Mutating a nanobody against Selenomonas GpW

The target is the GpW protein from Selenomonas, or possibly one domain of it: MARTVTTVQARLELYYEAERRILAGAQSYTIGNRQLTRANLAEIRKTISQLEDELEALMGKSRGISKRVVFMG

The starting binder is a 123-residue nanobody (VHH): QVQLQESGGGLVQAGGSLRLSCAASGRTRLLNNMGWFRQAPGKEREFVTAISLSDGSTNYADSVKGRFTISRDNAKNTAYLQMNSLKPEDTAVYYCAGSASSSTSDESEFFYWGQGTQVTVSS

Backbone model:
Amino acid sequence: MARTVTTVQARLELYYEAERRILAGAQSYTIGNRQLTRANLAEIRKTISQLEDELEALMGKSRGISKRVVFMG
Amino acid sequence: QVQLQESGGGLVQAGGSLRLSCAASGRTRLLNNMGWFRQAPGKEREFVTAISLSDGSTNYADSVKGRFTISRDNAKNTAYLQMNSLKPEDTAVYYCAGSASSSTSDESEFFYWGQGTQVTVSS
């Protein structure tokens, strides 16, 4: 599957939801064929960070140049 | 993650004005477009307006052109919706939404959402 802004954002939402559910008390959350639990919180957070990095990189690639981002934190 | 928080909703008489705010926090570099959608009771959520954070371009639904203005404040990571000449049919929950896409009105490309703020326009 081609990695685009849209597809990476969709995958990010799955991991955001996994984190939310597990932190709220769910025993597990399934993404594709993977069952994630509270023991996986560090991995979930790392995956979120990696996907956010990938998304930001794709945003720069799709704009064709490095642009100042107004909402820089 | 990116968090969006709306404020400024309320009750206003027809013909009146209201200004909504949407404060973005967290990893705001993931935002390239911000906007508003609205949902009236019993209706589908619909696009209202959006502003590109890269070049400032705007897009408006036909039903609000000339009455609503979207803007942003770079220093506060905040987008604003100025609503003038309000009509009862503008009554809805207004949702702030954000996207990494550069320009879109397609709801499916907005992945960050606020909780919504109620706007009620009495006749």

All structures and outcomes here are model predictions, and none comes from an experiment. Residues are numbered sequentially along each chain, without an antibody numbering scheme.

The starting site lies on the target's helices. In the binder's CDR1, Arg27 and Arg29 form salt bridges within the target's acidic patch of Glu52, Asp53 and Glu56, while Leu30 rests against target Glu52, Leu55 and Glu56. In CDR3, Ala100 and Phe111 meet target Gln9, and Tyr112 joins framework Gln1 against target Tyr16. Each step mutates the best binder so far, called the parent sequence, and is compared with it.

Step 1. Problem: Does Leu31Pro, in CDR1, leave binding intact? Solution: No, it is predicted to impair binding severely. Leu31 only grazes target Met59, yet with proline the model finds no reliable way to place the binder. Proline restricts the backbone and lacks an amide hydrogen, so it probably disturbs the loop that presents Arg27, Arg29 and Leu30. The parent sequence stays.

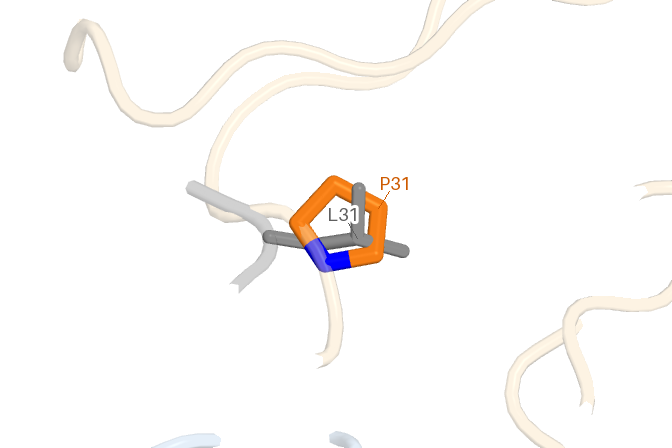
Leu31Pro laid onto the parent's pose, with the old side chain gray and the new one orange; target residues, blue in these close-ups, are too distant to appear here. In every panel, a dashed line is a polar contact in that particular model; the text goes by what most predictions agree on, which may be fewer bonds.

Step 2. Problem: What is the likely effect of Ser52Asn, in CDR2? Solution: A predicted gain in binding. Neither serine nor asparagine holds a steady contact with the target, but binder Ala24, Leu31 and Asn74 now gather against Phe71, in the target's C-terminal loop. The benefit appears indirect: asparagine may adjust the nearby binder surface to receive that aromatic ring. Ser52Asn enters the parent sequence.

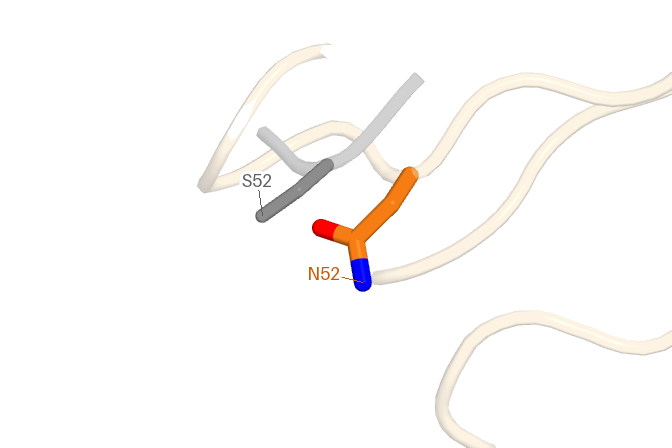
Ser52Asn, with no target residue near enough to be drawn.

Step 3. Problem: Does the CDR3 variant Ser101Gln bind more tightly or more loosely than the parent sequence? Solution: Neither; it is expected to bind about as well. Ser101 hydrogen-bonds to target Gln9, whereas the longer glutamine reaches target Thr6. Binder Ser99 also loses its bond to Gln9. The new polar contact seems to offset those given up, and the mutation is not kept.

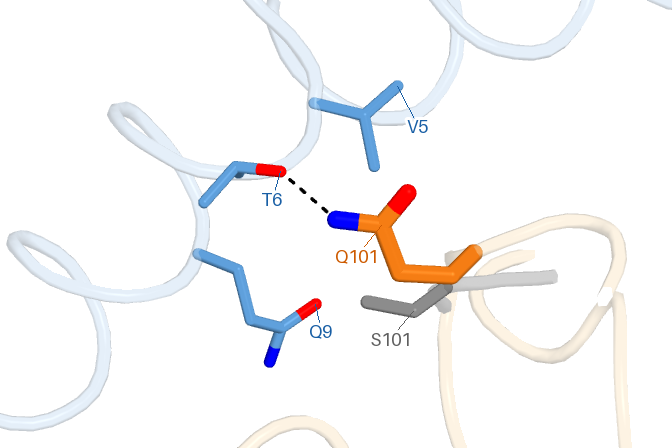
Ser101Gln beside target Val5, Thr6 and Gln9.

Step 4. Problem: Does Asp55Ser, in CDR2, make this a weaker binder? Solution: No, predicted binding is essentially unchanged. Neither side chain touches the target consistently, which probably explains why removing the negative charge matters so little. The parent sequence keeps Asp55.

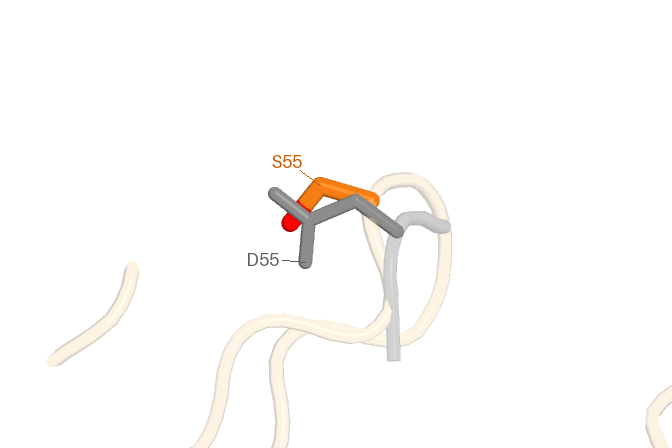
Asp55Ser, with no target residue within drawing distance.

Step 5. Problem: Does binding survive Asn32Val + Phe111Arg, in CDR1 and CDR3? Solution: No, the prediction is far worse, with no dependable pose. Asn32 only brushes target Met59, Arg63 and Val70, while Phe111 lies against target Gln9, Ala10 and Glu13. Replacing that ring with a charged group plausibly spoils the packing, despite the acidic Glu13 nearby, but the valine could also be responsible. Both mutations are dropped.

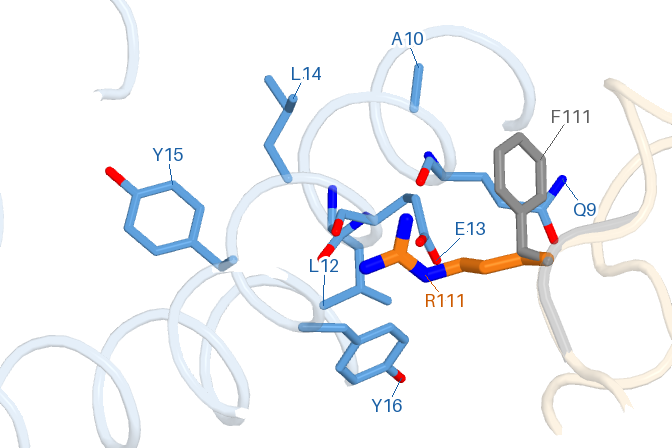
Phe111Arg laid onto the parent's pose, near target Gln9, Ala10, Glu13 and Tyr16.

Step 6. Problem: What should we expect from Asn32Tyr, in CDR1? Solution: Likely a loss in binding. The larger tyrosine makes only glancing contact with target Met59 and Ser62. Binder Gln1 gains a hydrogen bond to target Glu19, and Phe111 reaches target Tyr16, but binder Ser99, Ala100 and Ser101 all lose their bonds to target Gln9. The ring may be nudging CDR3 away from that polar anchor. Asn32 stays.

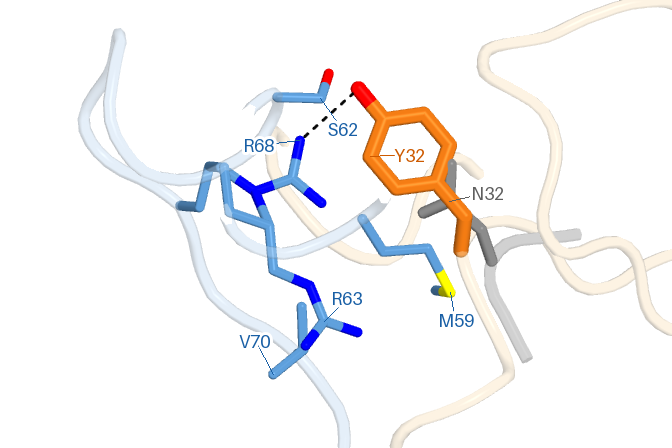
Asn32Tyr near target Met59, Ser62, Arg63 and Val70.

Step 7. Problem: Does Ser101Gln + Glu109Tyr + Phe111Leu, all in CDR3, tighten or loosen binding? Solution: The variant is predicted to bind more tightly than the parent sequence. Gln101 trades serine's bond to target Gln9 for a hydrogen bond and packing with target Thr6. Where Glu109 hardly met Gln9, Tyr109 makes a backbone hydrogen bond to it. Leu111 keeps phenylalanine's contacts with target Gln9 and Glu13 and exchanges Ala10 for Leu12 and Tyr16, suggesting that an aliphatic chain fits this helix face well. Ser101Gln alone changed little, so the gain probably needs at least one of its companions. All three are carried forward.

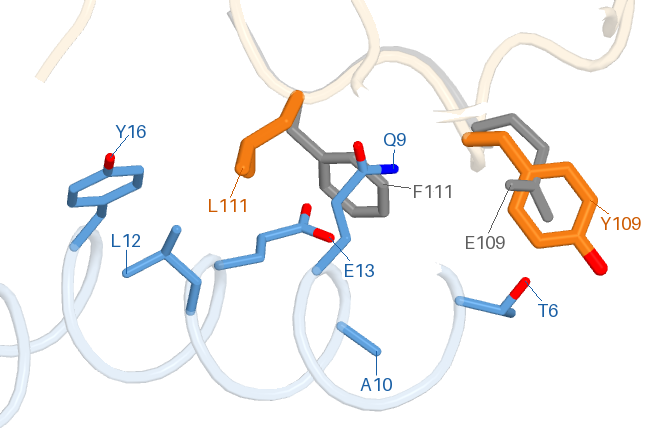
Phe111Leu and Glu109Tyr with target Thr6, Gln9, Leu12, Glu13 and Tyr16.

Step 8. Problem: Does Ser54Gln, in CDR2, weaken the binder? Solution: No, computed binding is about the same. Ser54 skims target Arg68 and Val70. Glutamine extends to lie against target Arg63, which also gains a hydrogen bond from binder Asn32. Contacts with a flexible arginine at the edge of the site may simply be worth little. The mutation is set aside.

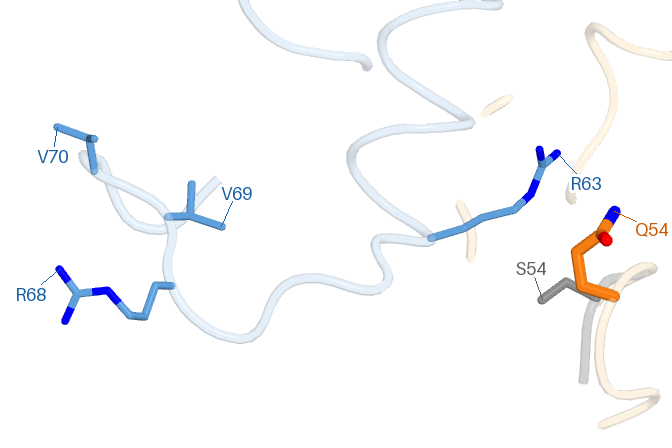
Ser54Gln near target Arg63, Arg68, Val69 and Val70.

Step 9. Problem: Does Thr28Phe + Leu30Pro, in CDR1, preserve binding? Solution: No, a large loss is predicted, and no convincing pose emerges. In the parent sequence, Thr28 sits against target Phe71 and hydrogen-bonds to the backbone of target Met72, while Leu30 covers target Glu52, Leu55 and Glu56. Phenylalanine has no hydroxyl to offer, and proline both shortens the hydrophobic side chain and constrains the loop. Either could account for the loss, and neither is kept.

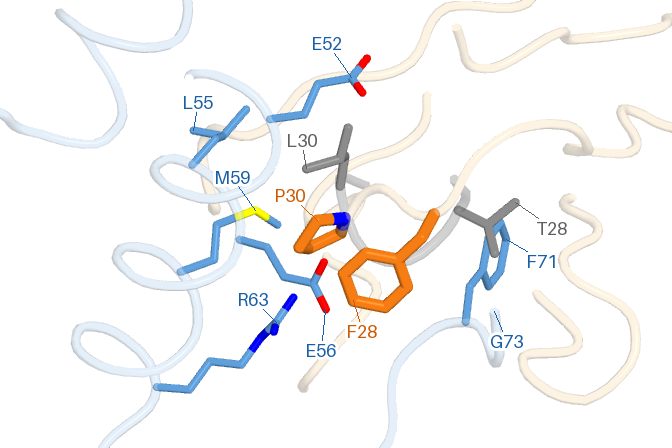
Thr28Phe and Leu30Pro laid onto the parent's pose, near target Glu52, Leu55, Glu56 and Phe71.

Step 10. Problem: What is the likely effect of Ser54Met + Ser99Tyr, in CDR2 and CDR3? Solution: Likely a large loss in binding. Met54 is as marginal as the serine was, grazing target Arg63 instead of Arg68 and Val70. Tyr99 presses against target Gln9 where serine made a hydrogen bond, and the binder shifts position. Since position 54 tolerated glutamine, crowding by the tyrosine is the likelier cause, though it is not tested alone. The parent sequence stands.

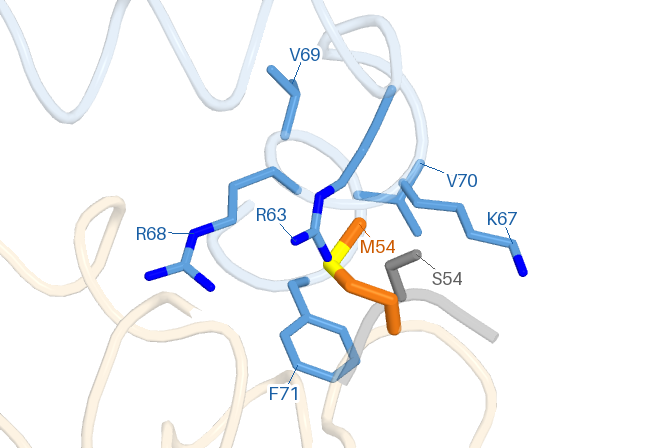
Ser54Met near target Arg63, Arg68, Val70 and Phe71.

Step 11. Problem: Does Ala100Arg, in CDR3, give a tighter or a looser binder? Solution: Neither; predicted binding is similar. Ala100 makes a backbone hydrogen bond to target Gln9 and nestles against target Leu55 and Met59. Arginine instead lies along target Tyr16 and forms salt bridges with target Glu19 and Glu52, in a shifted pose. Binder Arg29 gains target Met59, and Gln101 gains target Tyr16 and Glu17. However, binder Gln1 loses its hold on Tyr16 and Glu52, and Arg27 no longer packs against Glu52. Gains and losses apparently cancel, so Ala100 stays.

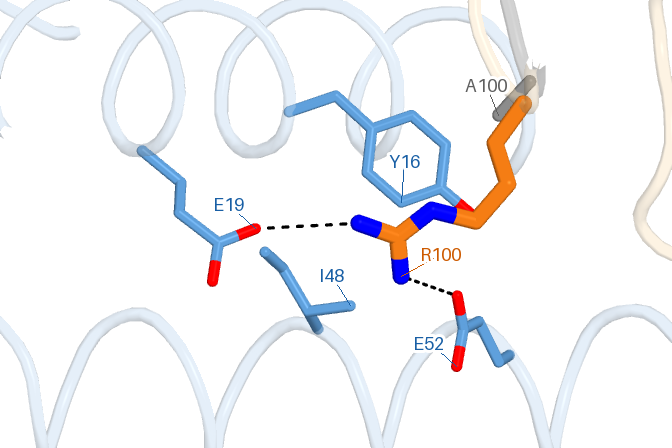
Ala100Arg, with the old binder laid onto the new pose, near target Tyr16, Glu19, Ile48 and Glu52.

Step 12. Problem: Does Thr28Arg + Leu30Val + Ser108Leu, spanning CDR1 and CDR3, make a weaker binder? Solution: Yes, a much weaker one by prediction, with no trustworthy pose. Ser108 scarcely reaches target Glu13, so suspicion falls on CDR1. Arginine is far longer than the threonine that fits against target Phe71 and Met72, and valine may be too short to replace leucine against target Leu55. This echoes step 9, again without separating the positions. None of the three is retained.

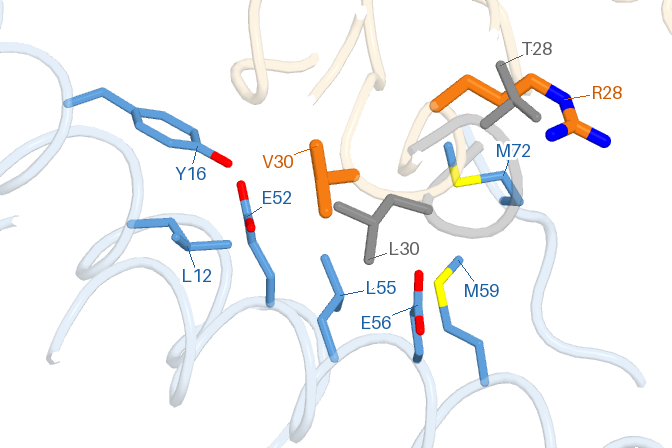
Leu30Val and Thr28Arg near target Glu52, Leu55, Glu56 and Met72.

Step 13. Problem: Does Ala100Phe + Tyr109Asn + Leu111Arg, all in CDR3, leave binding intact? Solution: No, modelled binding is severely impaired. The pose shifts, with Phe100 spreading over target Leu55 and the Gln9, Leu12, Glu13 and Tyr16 surface that Leu111 occupied. Arg111 keeps Tyr16 and pairs with target Glu19, while Asn109 bonds to target Arg20. Positions 100 and 109 thus give up their backbone bonds to Gln9. Binder Gln1 loses target Tyr16 and Glu52, Arg27 loses its salt bridge to Glu52, and Arg29 comes close to the like-charged target Arg68. The new contacts seem poor compensation, though no single mutation can be blamed. All are discarded.

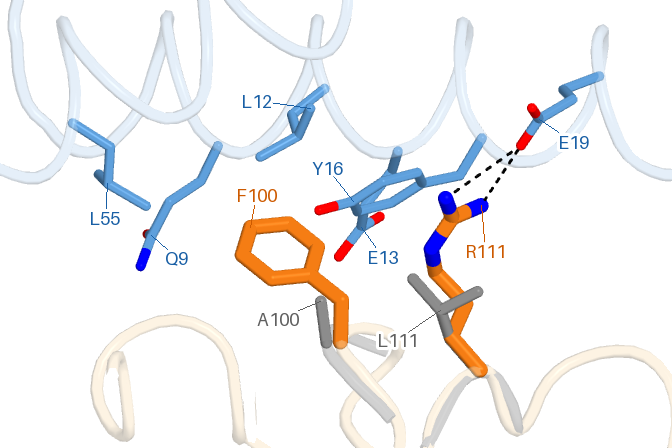
Ala100Phe and Leu111Arg, with the old binder laid onto the new pose, near target Gln9, Leu12, Tyr16, Glu19 and Leu55.

Step 14. Problem: What is Asp55Gly, in CDR2, likely to do? Solution: No real change in binding is predicted. In the current parent sequence, Asp55 leans on target Arg68, and glycine gives up that contact. Together with step 4, this suggests that the aspartate contributes little. The mutation is not adopted.

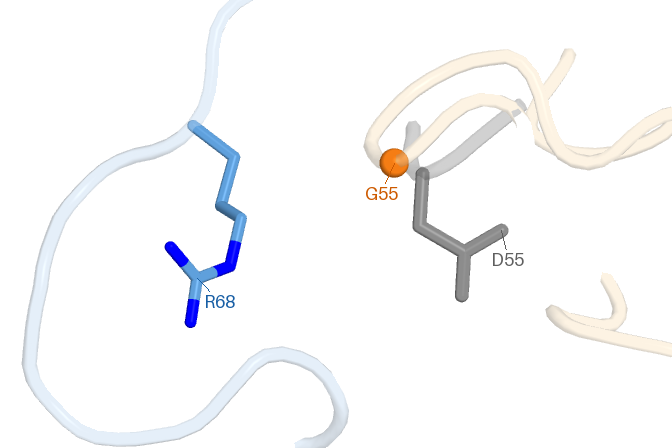
Asp55Gly beside target Arg68.

Step 15. Problem: Does the CDR3 variant Tyr109Leu + Leu111Ile bind more tightly or more loosely? Solution: More tightly than the parent sequence, the model predicts. Leu109 keeps the backbone hydrogen bond to target Gln9, which evidently needs no aromatic ring. Ile111 retains target Gln9, Glu13 and Tyr16 but leaves Leu12. These contacts do not explain the gain; a subtler fit or a steadier loop might. Both mutations join the parent sequence.

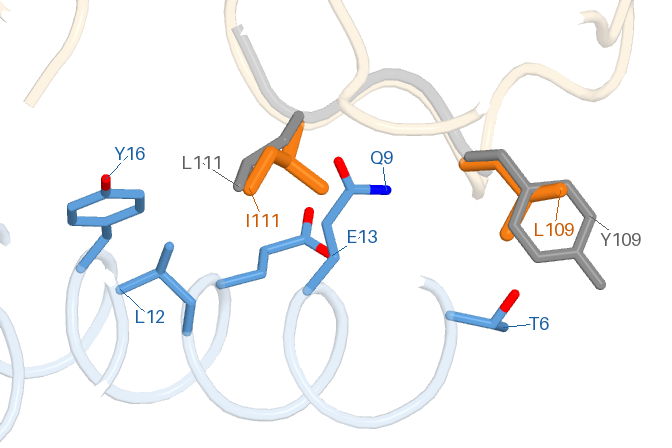
Leu111Ile and Tyr109Leu with target Thr6, Gln9, Leu12, Glu13 and Tyr16.

Step 16. Problem: Does Ser54Asn + Ser103Leu + Phe110Tyr, spanning CDR2 and CDR3, weaken binding? Solution: No, expected binding hardly changes. Asn54 brushes target Arg63 and Val70 just as serine does, position 103 has no steady partner before or after, and Tyr110 adds only a faint touch on target Glu13. All three appear peripheral, and none is carried forward.

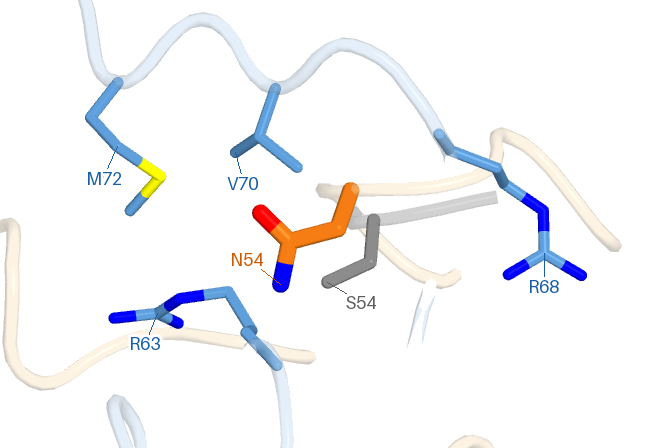
Ser54Asn near target Arg63, Arg68, Val70 and Met72.

Step 17. Problem: Does the current parent sequence keep its binding with Leu31Pro, in CDR1? Solution: No, the prediction is far worse, and the binder cannot be placed with confidence. Leu31 now rests against target Phe71, so proline threatens a hydrophobic contact. The same mutation was costly before that contact existed, however, which points to loop distortion as the shared cause. Leu31 stays.

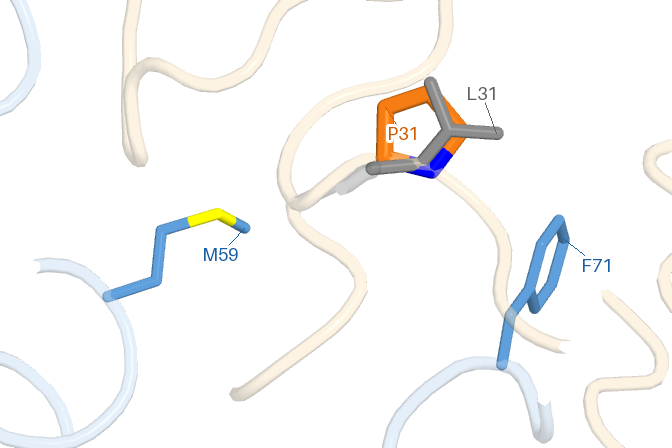
Leu31Pro laid onto the parent's pose, near target Met59 and Phe71.

Step 18. Problem: What is the likely effect of Gln101Arg, in CDR3? Solution: Likely a loss in binding. Arginine both hydrogen-bonds to target Thr6 and packs against it, as glutamine does, so the contacts leave the result unexplained. A longer, charged side chain with no salt bridge may cost more to hold in place. Gln101 is retained.

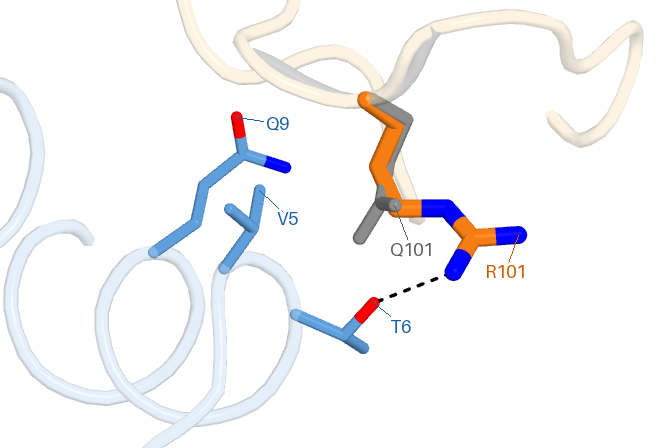
Gln101Arg beside target Val5, Thr6 and Gln9.

The best design comes from step 15 and differs from the start by Ser52Asn + Ser101Gln + Glu109Leu + Phe111Ile. Its interface is modelled with confidence, and its predicted binding is far better than the starting binder's.

Its sequence is: QVQLQESGGGLVQAGGSLRLSCAASGRTRLLNNMGWFRQAPGKEREFVTAINLSDGSTNYADSVKGRFTISRDNAKNTAYLQMNSLKPEDTAVYYCAGSAQSSTSDESLFIYWGQGTQVTVSS

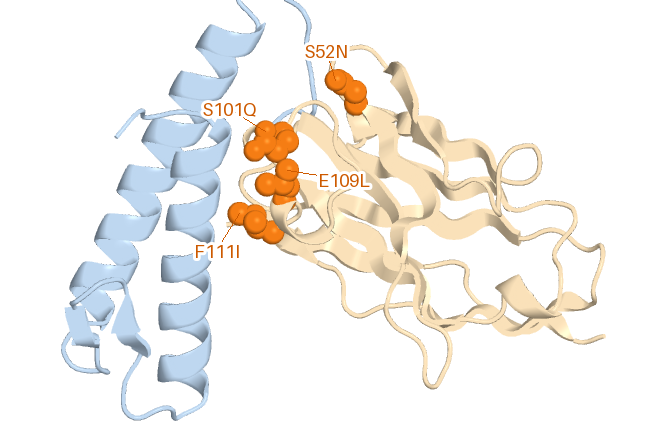
The final complex, with the target pale blue, the binder pale orange and the side chains that differ from the start as orange spheres.

What, then, does this target want? Around target Gln9, the predictions favor a CDR3 with small residues at 99 and 100, and hydrogen bonds from Ser99 and the backbone at 100 and 109. They favor a neutral glutamine at 101 facing target Thr6, leucine at 109, and a branched aliphatic residue at 111, which joins Tyr112 and Gln1 against target Tyr16.

In CDR1, they favor keeping positively charged Arg27 at the target's acidic patch and hydrophobic Leu30 against target Leu55. Target Phe71 is cradled by binder Ala24, Thr28, Leu31, Met34, Leu53, Asn74 and Asn77, with the threonine and asparagines also hydrogen-bonding to the target loop's backbone. Asn52 appears to help this arrangement indirectly.

The predictions argue against proline at binder position 31, tyrosine at 32 and arginine at 101. Bulk at 99, arginine at 111 and replacements at 28 and 30 also look risky, though they are seen only in combinations. Positions 54, 55, 103 and 110 seem to offer little, and extra contacts or salt bridges bring no predicted benefit when they displace the existing fit.